Researcher: A lone phenylalanine, on a strand beside a glycine and a proline, marks this site on a FecR domain-containing protein from Pseudomonadaceae.

The target is: MSYLKKNLLRALSVVPAMWLLPAPAENLPEPSGHVARVMGAAYVSSRGYTNAAKVGQAVLPGVALSTGAEGGLGVILNDGSVLSFGPRSELILEEYRFAPAQDALHLRATLTRGTLSLIPGDMARLDPQAIAIDTPEGLVQVRGGHVLLKVIE

The starting 65-residue minibinder is: EEEEDEAVVRAMKAWFSDFLGLPYRRPALVVRKRRGRVVYVLASDGPDGEDDESAADLVRFRRRR

Folding the sequences together gives this model.
């Protein structure tokens, strides 16, 4: 009487652990916000590449945001600040940090031409000195409220 | 020139009110510098400005050297 003890042969299919991770390309920085509205011609420029702005598009630190002659662009930042741009406008988002747990609160931008509407979110509420908009004539520190800027060349 | 400034301010308010769907109806403080280039700075705390707020409470402008 032979003892046939069948081992529980689990077919361990040796699947090569080819991790299909995203290509190990550039590490993208964390977004500062996103495009909420586009009217007419509006653009996002990053690292020398310019693309048409699209609703939902991530806005990274260091990008340039611009609008054409009949253009409009709305951006919502992570802190709830709302940036809106009228026609013929350009702004460079120089620096953005919103990490209140680490006391890192900073928005620095340059409005080179055109118009900007800024409705500050939590950034200005938590630190009234955190928001600075550079212009050809000087630095605008935004402390609260609803601020409109226009730069005339 | 004074009429031009009011027209600029009115146009800015109208455009952004329409774009945002929000009225910018309260008088804003205008900070204007005259030196070849002009920057218009308007600030409003909204319709409920019961507190004695000034332009310095909403916005500050530092001239470039």
């Amino acid at each position: 009487m032979s003892y046939l003890k069948k081992n529980l042969l689990r077919a361990l299919s040796v699947v090569p652990a080819m991790w299909l991770l995203p290509a190990p390309a550039e590490n993208l920085p964390e977004p500062s916000g996103h495009v909420a509205r586009v009217m007419g011609a509006a653009y996002v420029s990053s690292r020398g590449y310019t693309n048409a702005a699209k609703v939902g598009q991530a806005v990274l630190p260091g990008v340039a945001l611009s609008t054409g002659a009949e253009g409009g662009l709305g951006v919502i930042l992570n802190d709830g600040s709302v940036l809106s741009f009228g026609p013929r406008s350009e702004l460079i988002l120089e620096e953005y940090r919103f990490a209140p747990a680490q006391d890192a609160l900073h928005l620095r931008a340059t409005l080179t031409r055109g118009t900007l509407s800024l409705i500050p979110g939590d950034m200005a509420r938590l630190d009234p000195q955190a928001i600075a908009i550079d212009t050809p004539e000087g630095l605008v520190q935004v402390r609260g409220g609803h601020v409109l800027l226009k730069v005339i060349e | 020139e004074e009429e031009e400034d009011e027209a600029v301010v009115r146009a800015m308010k109208a455009w952004f009110s329409d774009f945002l769907g929000l009225p910018y109806r309260r008088p804003a403080l205008v900070v204007r510098k005259r030196r070849g280039r002009v920057v218009y700075v308007l600030a409003s705390d909204g319709p409920d400005g019961e507190d004695d707020e000034s332009a310095a409470d909403l916005v500050r402008f530092r001239r470039r050297r």

Modeller: Every structure and binding effect here, however believable, is computed rather than measured. The binder lays a helix across the target's sheet around that residue, Phe85, and pairs its third and fourth strands with the target's strand edges.

Researcher: Binder Leu42 makes a backbone hydrogen bond with target Leu148. Is p.Leu42Ile an upgrade?

Modeller: No, more of a predicted sidegrade, so the start remains the running best. Isoleucine keeps the bond and adds a side-chain contact with Leu148, apparently of little value.

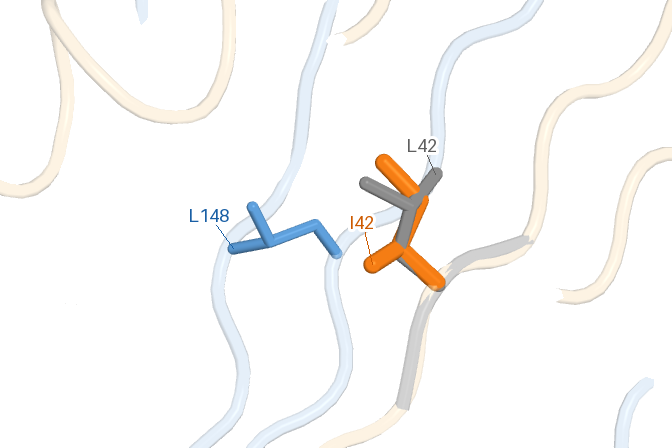
Close-up of p.Leu42Ile beside target Leu148, with the old side chain gray, the new one orange and the target blue. These views use one predicted model apiece and draw its polar contacts as dashes; the text goes by what most predictions agree on, which may be fewer bonds.

Researcher: Binder Tyr40 pairs with the backbone of target Lys150 and lies against Lys150 and Ile152. Tell me whether p.Tyr40Glu affects binding.

Modeller: It seems to: predicted binding weakens. Glutamate holds no lasting contact, despite the nearby lysine. The ring probably steadies the strand pairing by covering nonpolar parts of both target side chains.

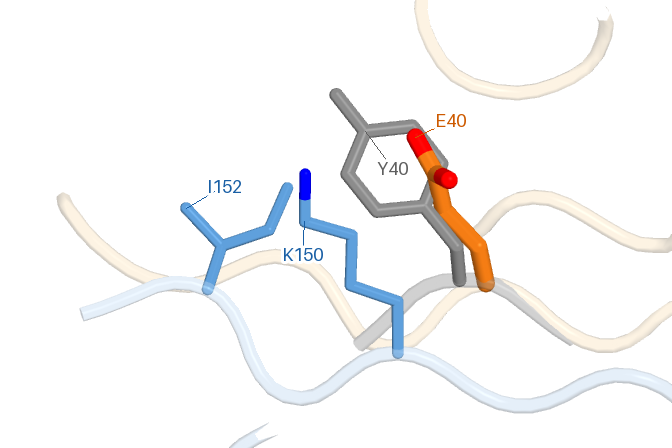
Mutation p.Tyr40Glu beside target Lys150 and Ile152.

Researcher: Phe16, on the binder's helix, covers target Ser84 to Gly86, Thr115 to Ser117, and Leu148. Binder loop residue Arg35 grazes target Glu137. Does p.Phe16Tyr/p.Arg35Lys raise, lower or preserve binding?

Modeller: It preserves it in the model. Tyrosine keeps most of the ring contacts and adds hydrogen bonds to target Thr115 and nearby backbone, while the lysine stays clear. The new bonds may only repay the cost of taking a hydroxyl out of water.

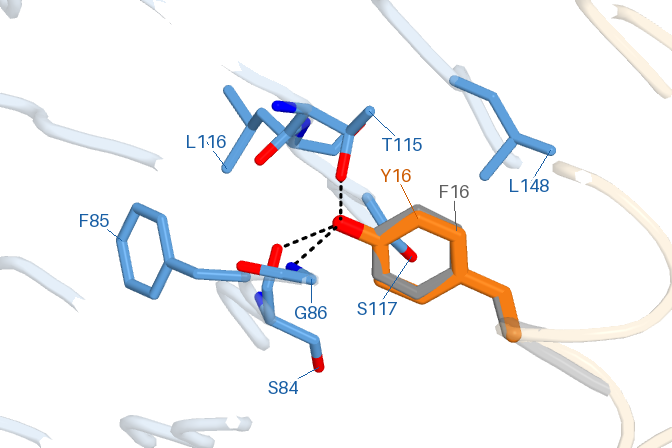
Mutation p.Phe16Tyr among target Ser84, Phe85, Thr115 and Leu148.

Researcher: Binder Val41, in the third strand, touches target Val140 and Leu149. Binder Arg64, in the tail, forms a salt bridge with target Asp134 and bonds to the backbone of Thr135 and Glu137. Should p.Val41Met/p.Arg64Ser be considered a gain-of-binding mutant?

Modeller: No, the computed effect is neutral. Methionine meets the same nonpolar partners, and serine gives up the arginine's bonds. That suggests the tail's salt bridge contributes little, unless the mutations offset each other.

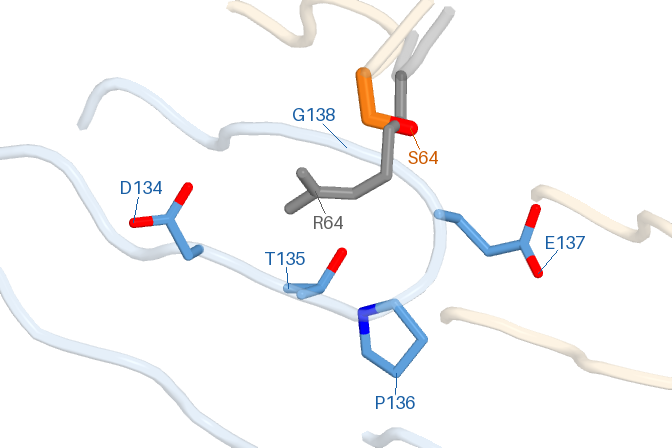
Mutation p.Arg64Ser near target Asp134 to Gly138.

Researcher: Tyr24, in the binder's first strand, rests on target His146 and Leu148. Is p.Tyr24Phe an upgrade?

Modeller: Yes, a predicted upgrade, and it becomes the running best. Phenylalanine has the same partners, so the contacts don't explain the gain. Perhaps the hydroxyl is partly buried without a good hydrogen bond.

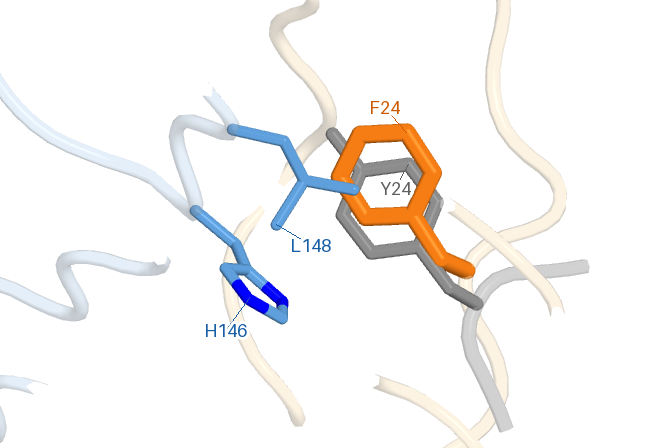
Mutation p.Tyr24Phe against target His146 and Leu148.

Researcher: On the binder's helix, Trp15 spans target Met39, Gly72 and Phe85 to Pro87, while Phe16 fills the patch between target Ser84 and Leu148. Tell me whether p.Trp15Tyr/p.Phe16Tyr affects binding.

Modeller: It seems to: predicted binding weakens sharply. Binder Tyr15 reaches only target Gly86 and Pro87, while Tyr16 again forms hydrogen bonds. Since the earlier mutant tolerates Tyr16, losing tryptophan's broad ring is the likelier cause.

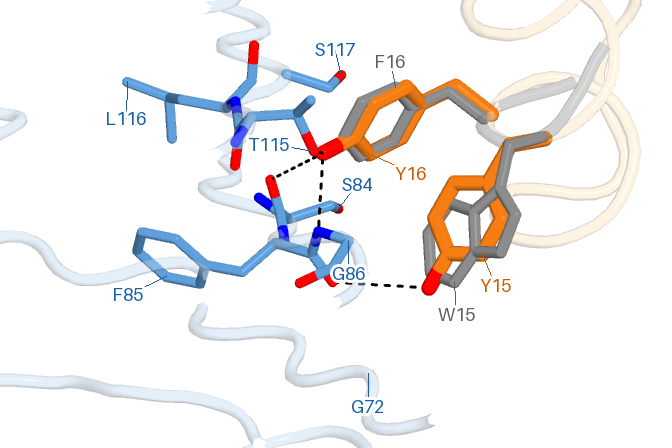
Mutations p.Trp15Tyr/p.Phe16Tyr near target Gly72, Phe85, Gly86 and Thr115.

Researcher: Binder loop residue Arg37 touches target Pro136 and Glu137, Val41 meets target Val140 and Leu149, and Ser44 pairs with target His146. Does p.Arg37Leu/p.Val41Asp/p.Ser44His raise, lower or preserve binding?

Modeller: It lowers predicted binding. The strand pairing shifts: binder Leu37 now bonds to target Lys150 and Asp41 to target His146, leaving His44 almost detached. A charge at a nonpolar position could drive the slip, though no mutation is isolated here.

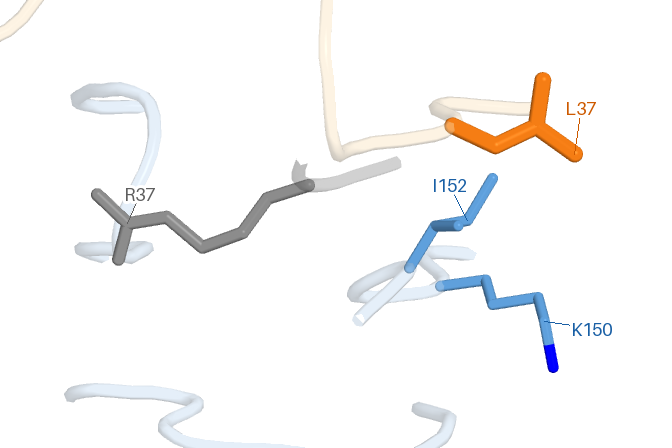
Mutation p.Arg37Leu near target Lys150 and Ile152, with the old binder laid onto the new pose.

Researcher: Binder Phe19, on the helix, bonds through its backbone to the target's Arg37 and covers that residue, Met39, Gly72 to Gly74, and Ser84. Binder Val39 touches target Thr135 and Glu137, and Asp45 skims target Gly145 and His146. Is p.Phe19Leu/p.Val39Tyr/p.Asp45Pro a gain-of-binding mutant?

Modeller: No, it is predicted to lose binding. Leucine retains only target Arg37, tyrosine only Glu137, and proline stays peripheral. Glycines leave a flat stretch of exposed backbone, which probably suits a ring better than branched leucine.

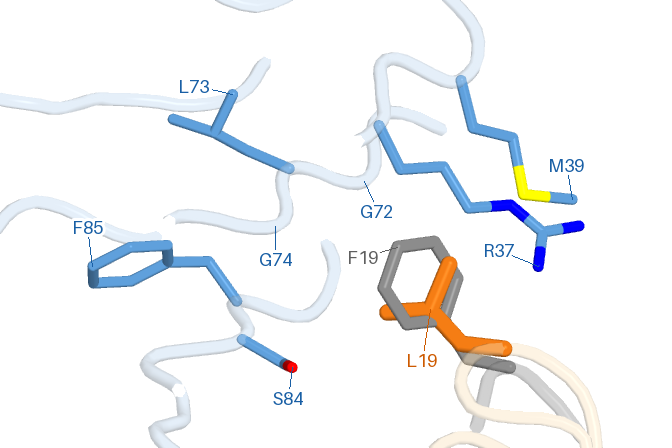
Mutation p.Phe19Leu over target Arg37, Met39 and Gly72 to Gly74.

Researcher: Binder Phe19 covers that flat stretch, Arg34 touches target Glu137, and Arg60 pairs with target Gln141 close to the like-charged Arg143. Is p.Phe19Trp/p.Arg34Glu/p.Arg60Leu an upgrade?

Modeller: No, a sidegrade in the model. Tryptophan covers most of the patch and hydrogen-bonds to target Ser84, suggesting another aromatic can serve. Glutamate loses contact, and leucine keeps the backbone pairing while removing the like charge, with no net benefit.

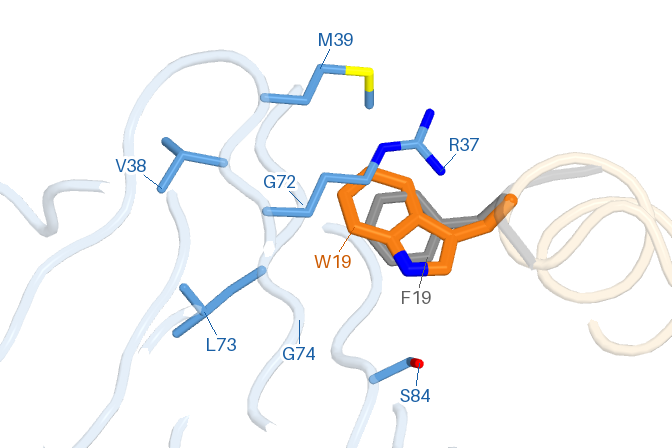
Mutation p.Phe19Trp over target Arg37, Met39, Gly72 and Ser84.

Researcher: Binder Val38 pairs with and leans on target Ile152, and loop residue Asp57 brushes target Arg143. Tell me whether p.Val38Arg/p.Asp57Glu affects binding.

Modeller: It doesn't appear to in the prediction. Arginine loses the side-chain contact but keeps the backbone bond, which may matter more here. Glutamate still scarcely reaches Arg143.

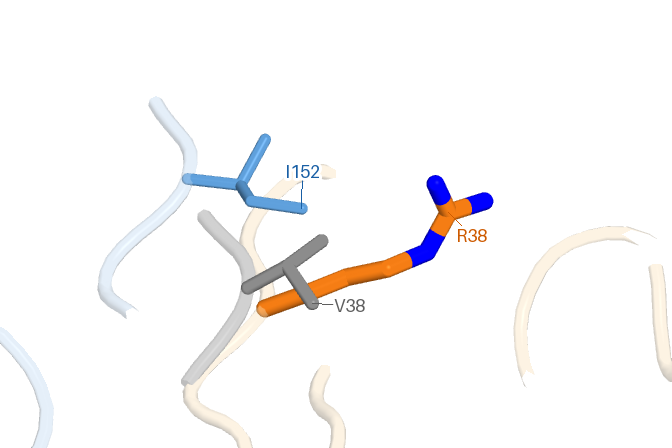
Mutation p.Val38Arg beside target Ile152.

Researcher: Arg63, ending the binder's fourth strand, grazes target Glu137 and Gly138. Does p.Arg63Pro raise, lower or preserve binding?

Modeller: It preserves predicted binding. Proline makes the same faint contact, and is probably tolerated because this position has no hydrogen bond with the target to lose.

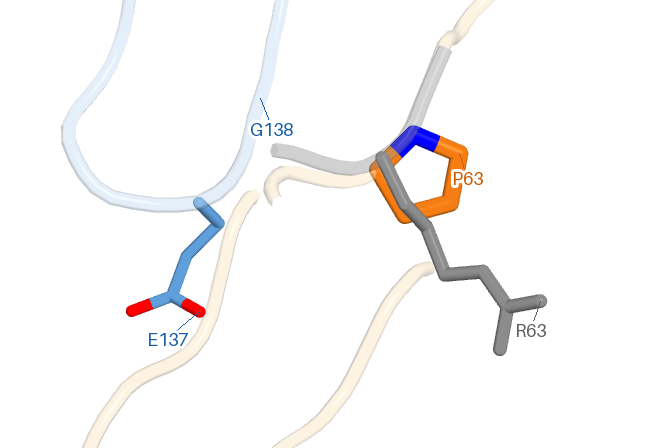
Mutation p.Arg63Pro near target Glu137 and Gly138.

Researcher: Val9 and Asp18, on the binder's helix, have no regular partner on the target. Should p.Val9Ala/p.Asp18Ala count as gain-of-binding?

Modeller: No, the modelled effect is neutral. Neither alanine engages the target, and alanine generally suits a helix.

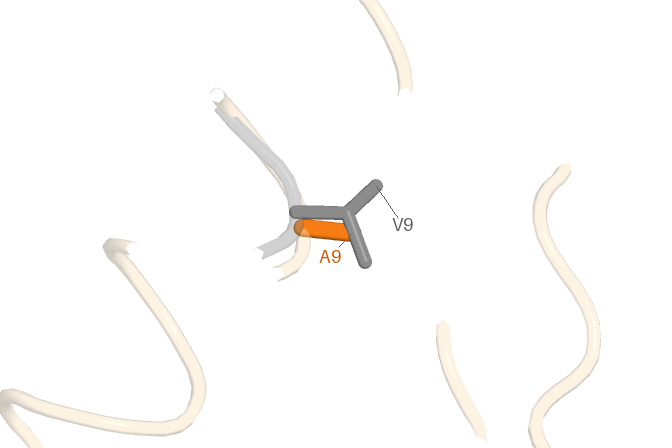
Mutation p.Val9Ala, with no target residue close enough to draw.

Researcher: Binder loop residue Gly36 makes no lasting contact, and Arg63 skims target Glu137 and Gly138. Is p.Gly36Glu/p.Arg63Pro an upgrade?

Modeller: Yes, a computed upgrade, and both mutations join p.Tyr24Phe in the running best. Glutamate just brushes target Ile152 and proline adds no contact. Proline alone is neutral, which points to the glutamate or the combination. The contacts explain little, but replacing glycine may restrain the loop.

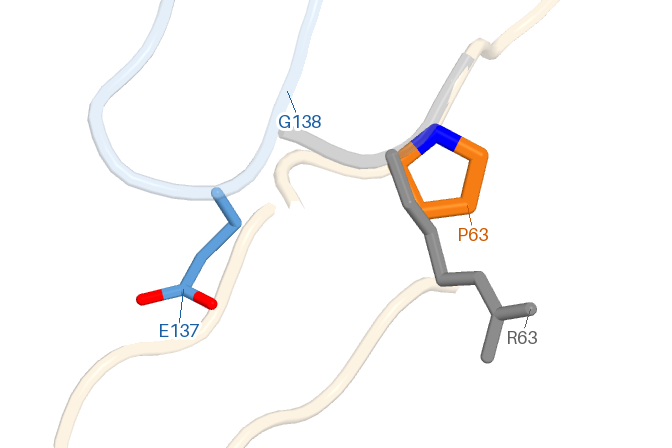
Mutation p.Arg63Pro beside target Glu137 and Gly138.

Researcher: Binder Glu2, on the helix, stays off the target. In the binder's long loop, Asp45 grazes target Gly145 and His146, and Ala56 grazes target Arg143. Tell me whether p.Glu2Arg/p.Asp45Pro/p.Ala56Asp affects binding.

Modeller: It seems to: predicted binding improves, and all three enter the running best. Binder Asp56 bonds through its backbone to target Arg143, Pro45 skims target Gly145, and Arg2 stays free. Elsewhere, binder Arg37, Val38 and Phe61 gain contacts. A better-seated loop is plausible, but no single mutation can take the credit.

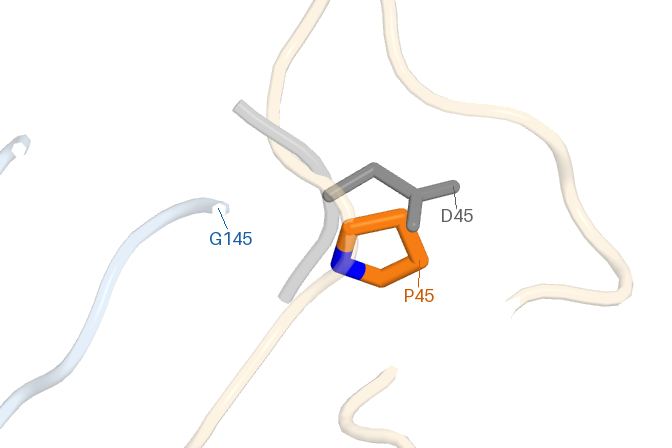
Mutation p.Asp45Pro near target Gly145.

Researcher: Binder Phe19 still covers the patch around target Gly72, and Val38 lies against target Ile152. Does p.Phe19Leu/p.Val38Arg raise, lower or preserve binding?

Modeller: It lowers predicted binding greatly. Leucine keeps only its backbone bond to target Arg37. Arginine maintains the strand pairing and adds a salt bridge to target Glu137. Given its earlier tolerance, the missing ring is the main suspect.

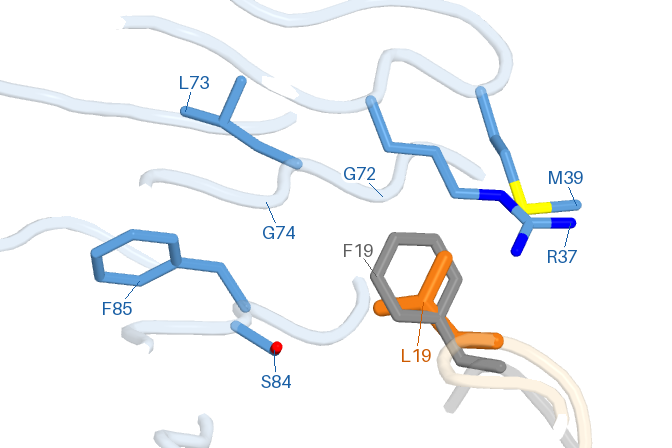
Mutation p.Phe19Leu near target Arg37, Met39, Gly72 and Ser84.

Researcher: Binder Val9 and Arg32, the latter in the second strand, lack firm contacts, while Phe19 occupies its patch. Is p.Val9Ala/p.Phe19Leu/p.Arg32His a gain-of-binding mutant?

Modeller: No, it loses a great deal of predicted binding. Alanine stays clear, histidine reaches target Glu137, and leucine touches only target Arg37. Binder Trp15 and Phe16 also shed contacts, so uncovering the patch may unsettle the neighbouring rings.

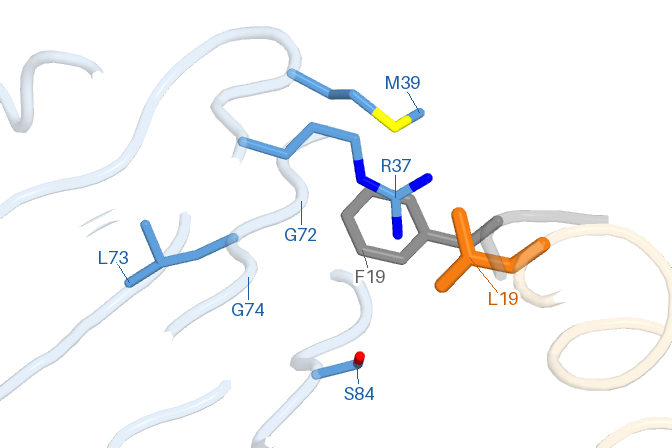
Mutation p.Phe19Leu beside target Arg37 and Gly72 to Gly74.

Researcher: Binder Trp15 spans target Met39, Gly72 and Phe85 to Pro87, and Val38 meets target Ile152. Is p.Trp15Tyr/p.Val38Arg an upgrade?

Modeller: No, a predicted downgrade. Arginine keeps valine's contacts, but tyrosine again reaches only target Gly86 and Pro87. A single ring appears too small to bridge this surface.

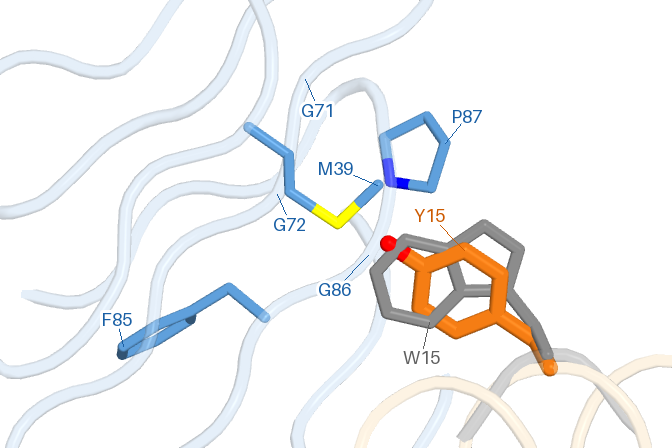
Mutation p.Trp15Tyr near target Met39, Gly72 and Phe85 to Pro87.

Researcher: Binder Phe16 sits among target Phe85, Leu116, Leu148 and their neighbours. Binder Val39 touches target Thr135, Glu137 and Val151, and Leu42 pairs with and rests on target Leu148. Tell me whether p.Phe16Leu/p.Val39Ala/p.Leu42Gln affects binding.

Modeller: It seems to: modelled binding weakens severely. Leucine reaches only target Ser84 and Ser117, alanine only Glu137, and glutamine keeps just the backbone bond. All three surrender nonpolar contact, which probably explains the loss, though their shares are unknown.

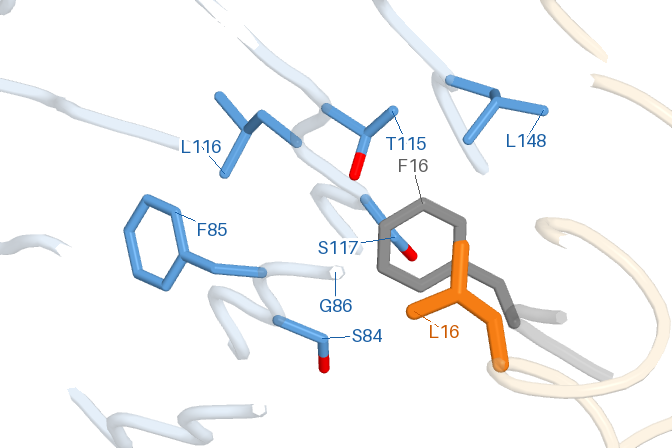
Mutation p.Phe16Leu among target Ser84, Phe85, Ser117 and Leu148.

Researcher: The binder's Arg37 now bonds to the backbone of target Thr112 and Ile152, bonds through its own backbone to target Glu137, and touches Pro136 and Glu153. Does p.Arg37Leu raise, lower or preserve binding?

Modeller: It lowers predicted binding. Leucine still meets target Glu137 and Glu153, but the hydrogen bonds disappear. Arginine's long reach and polar tip likely tie this loop to the target.

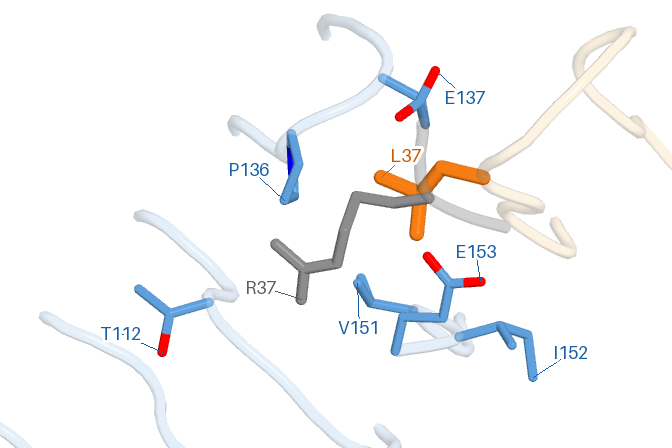
Mutation p.Arg37Leu among target Thr112, Glu137, Ile152 and Glu153.

Researcher: Which design is best overall?

Modeller: The one carrying p.Glu2Arg/p.Tyr24Phe/p.Gly36Glu/p.Asp45Pro/p.Ala56Asp/p.Arg63Pro. It is predicted to bind far better than the start, with a confidently modelled interface.

Its sequence is: EREEDEAVVRAMKAWFSDFLGLPFRRPALVVRKRRERVVYVLASPGPDGEDDESADDLVRFRPRR

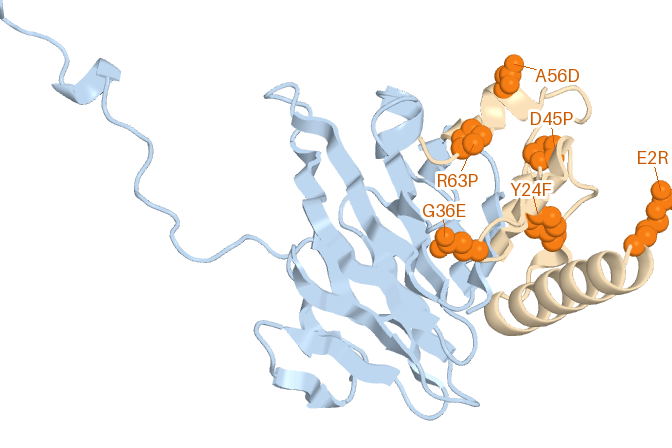
The final complex, with the target pale blue, the binder pale orange and side chains that differ from the start as orange spheres.

Researcher: What does this target want from a binder?

Modeller: The predictions favor a helix that lays large aromatics on the target's glycine-rich face: tryptophan at binder position 15, phenylalanine or tyrosine at 16, and phenylalanine or tryptophan at 19. At binder position 24, phenylalanine is preferred to tyrosine against target His146 and Leu148.

They also favor backbone pairing along target His146 to Ile152 and Glu137 to Gly144, supported on the binder by Tyr40, a nonpolar residue at 41 and a hydrogen-bonding Arg37. Changes in the binder's loops accompany further predicted gains, while its positions 38 and 63 tolerate quite different side chains.

They disfavor glutamate at binder position 40, leucine at 37, and mutants that shrink the helix aromatics or put a charge at 41. An added hydrogen bond or salt bridge should not be expected to make up for a missing ring.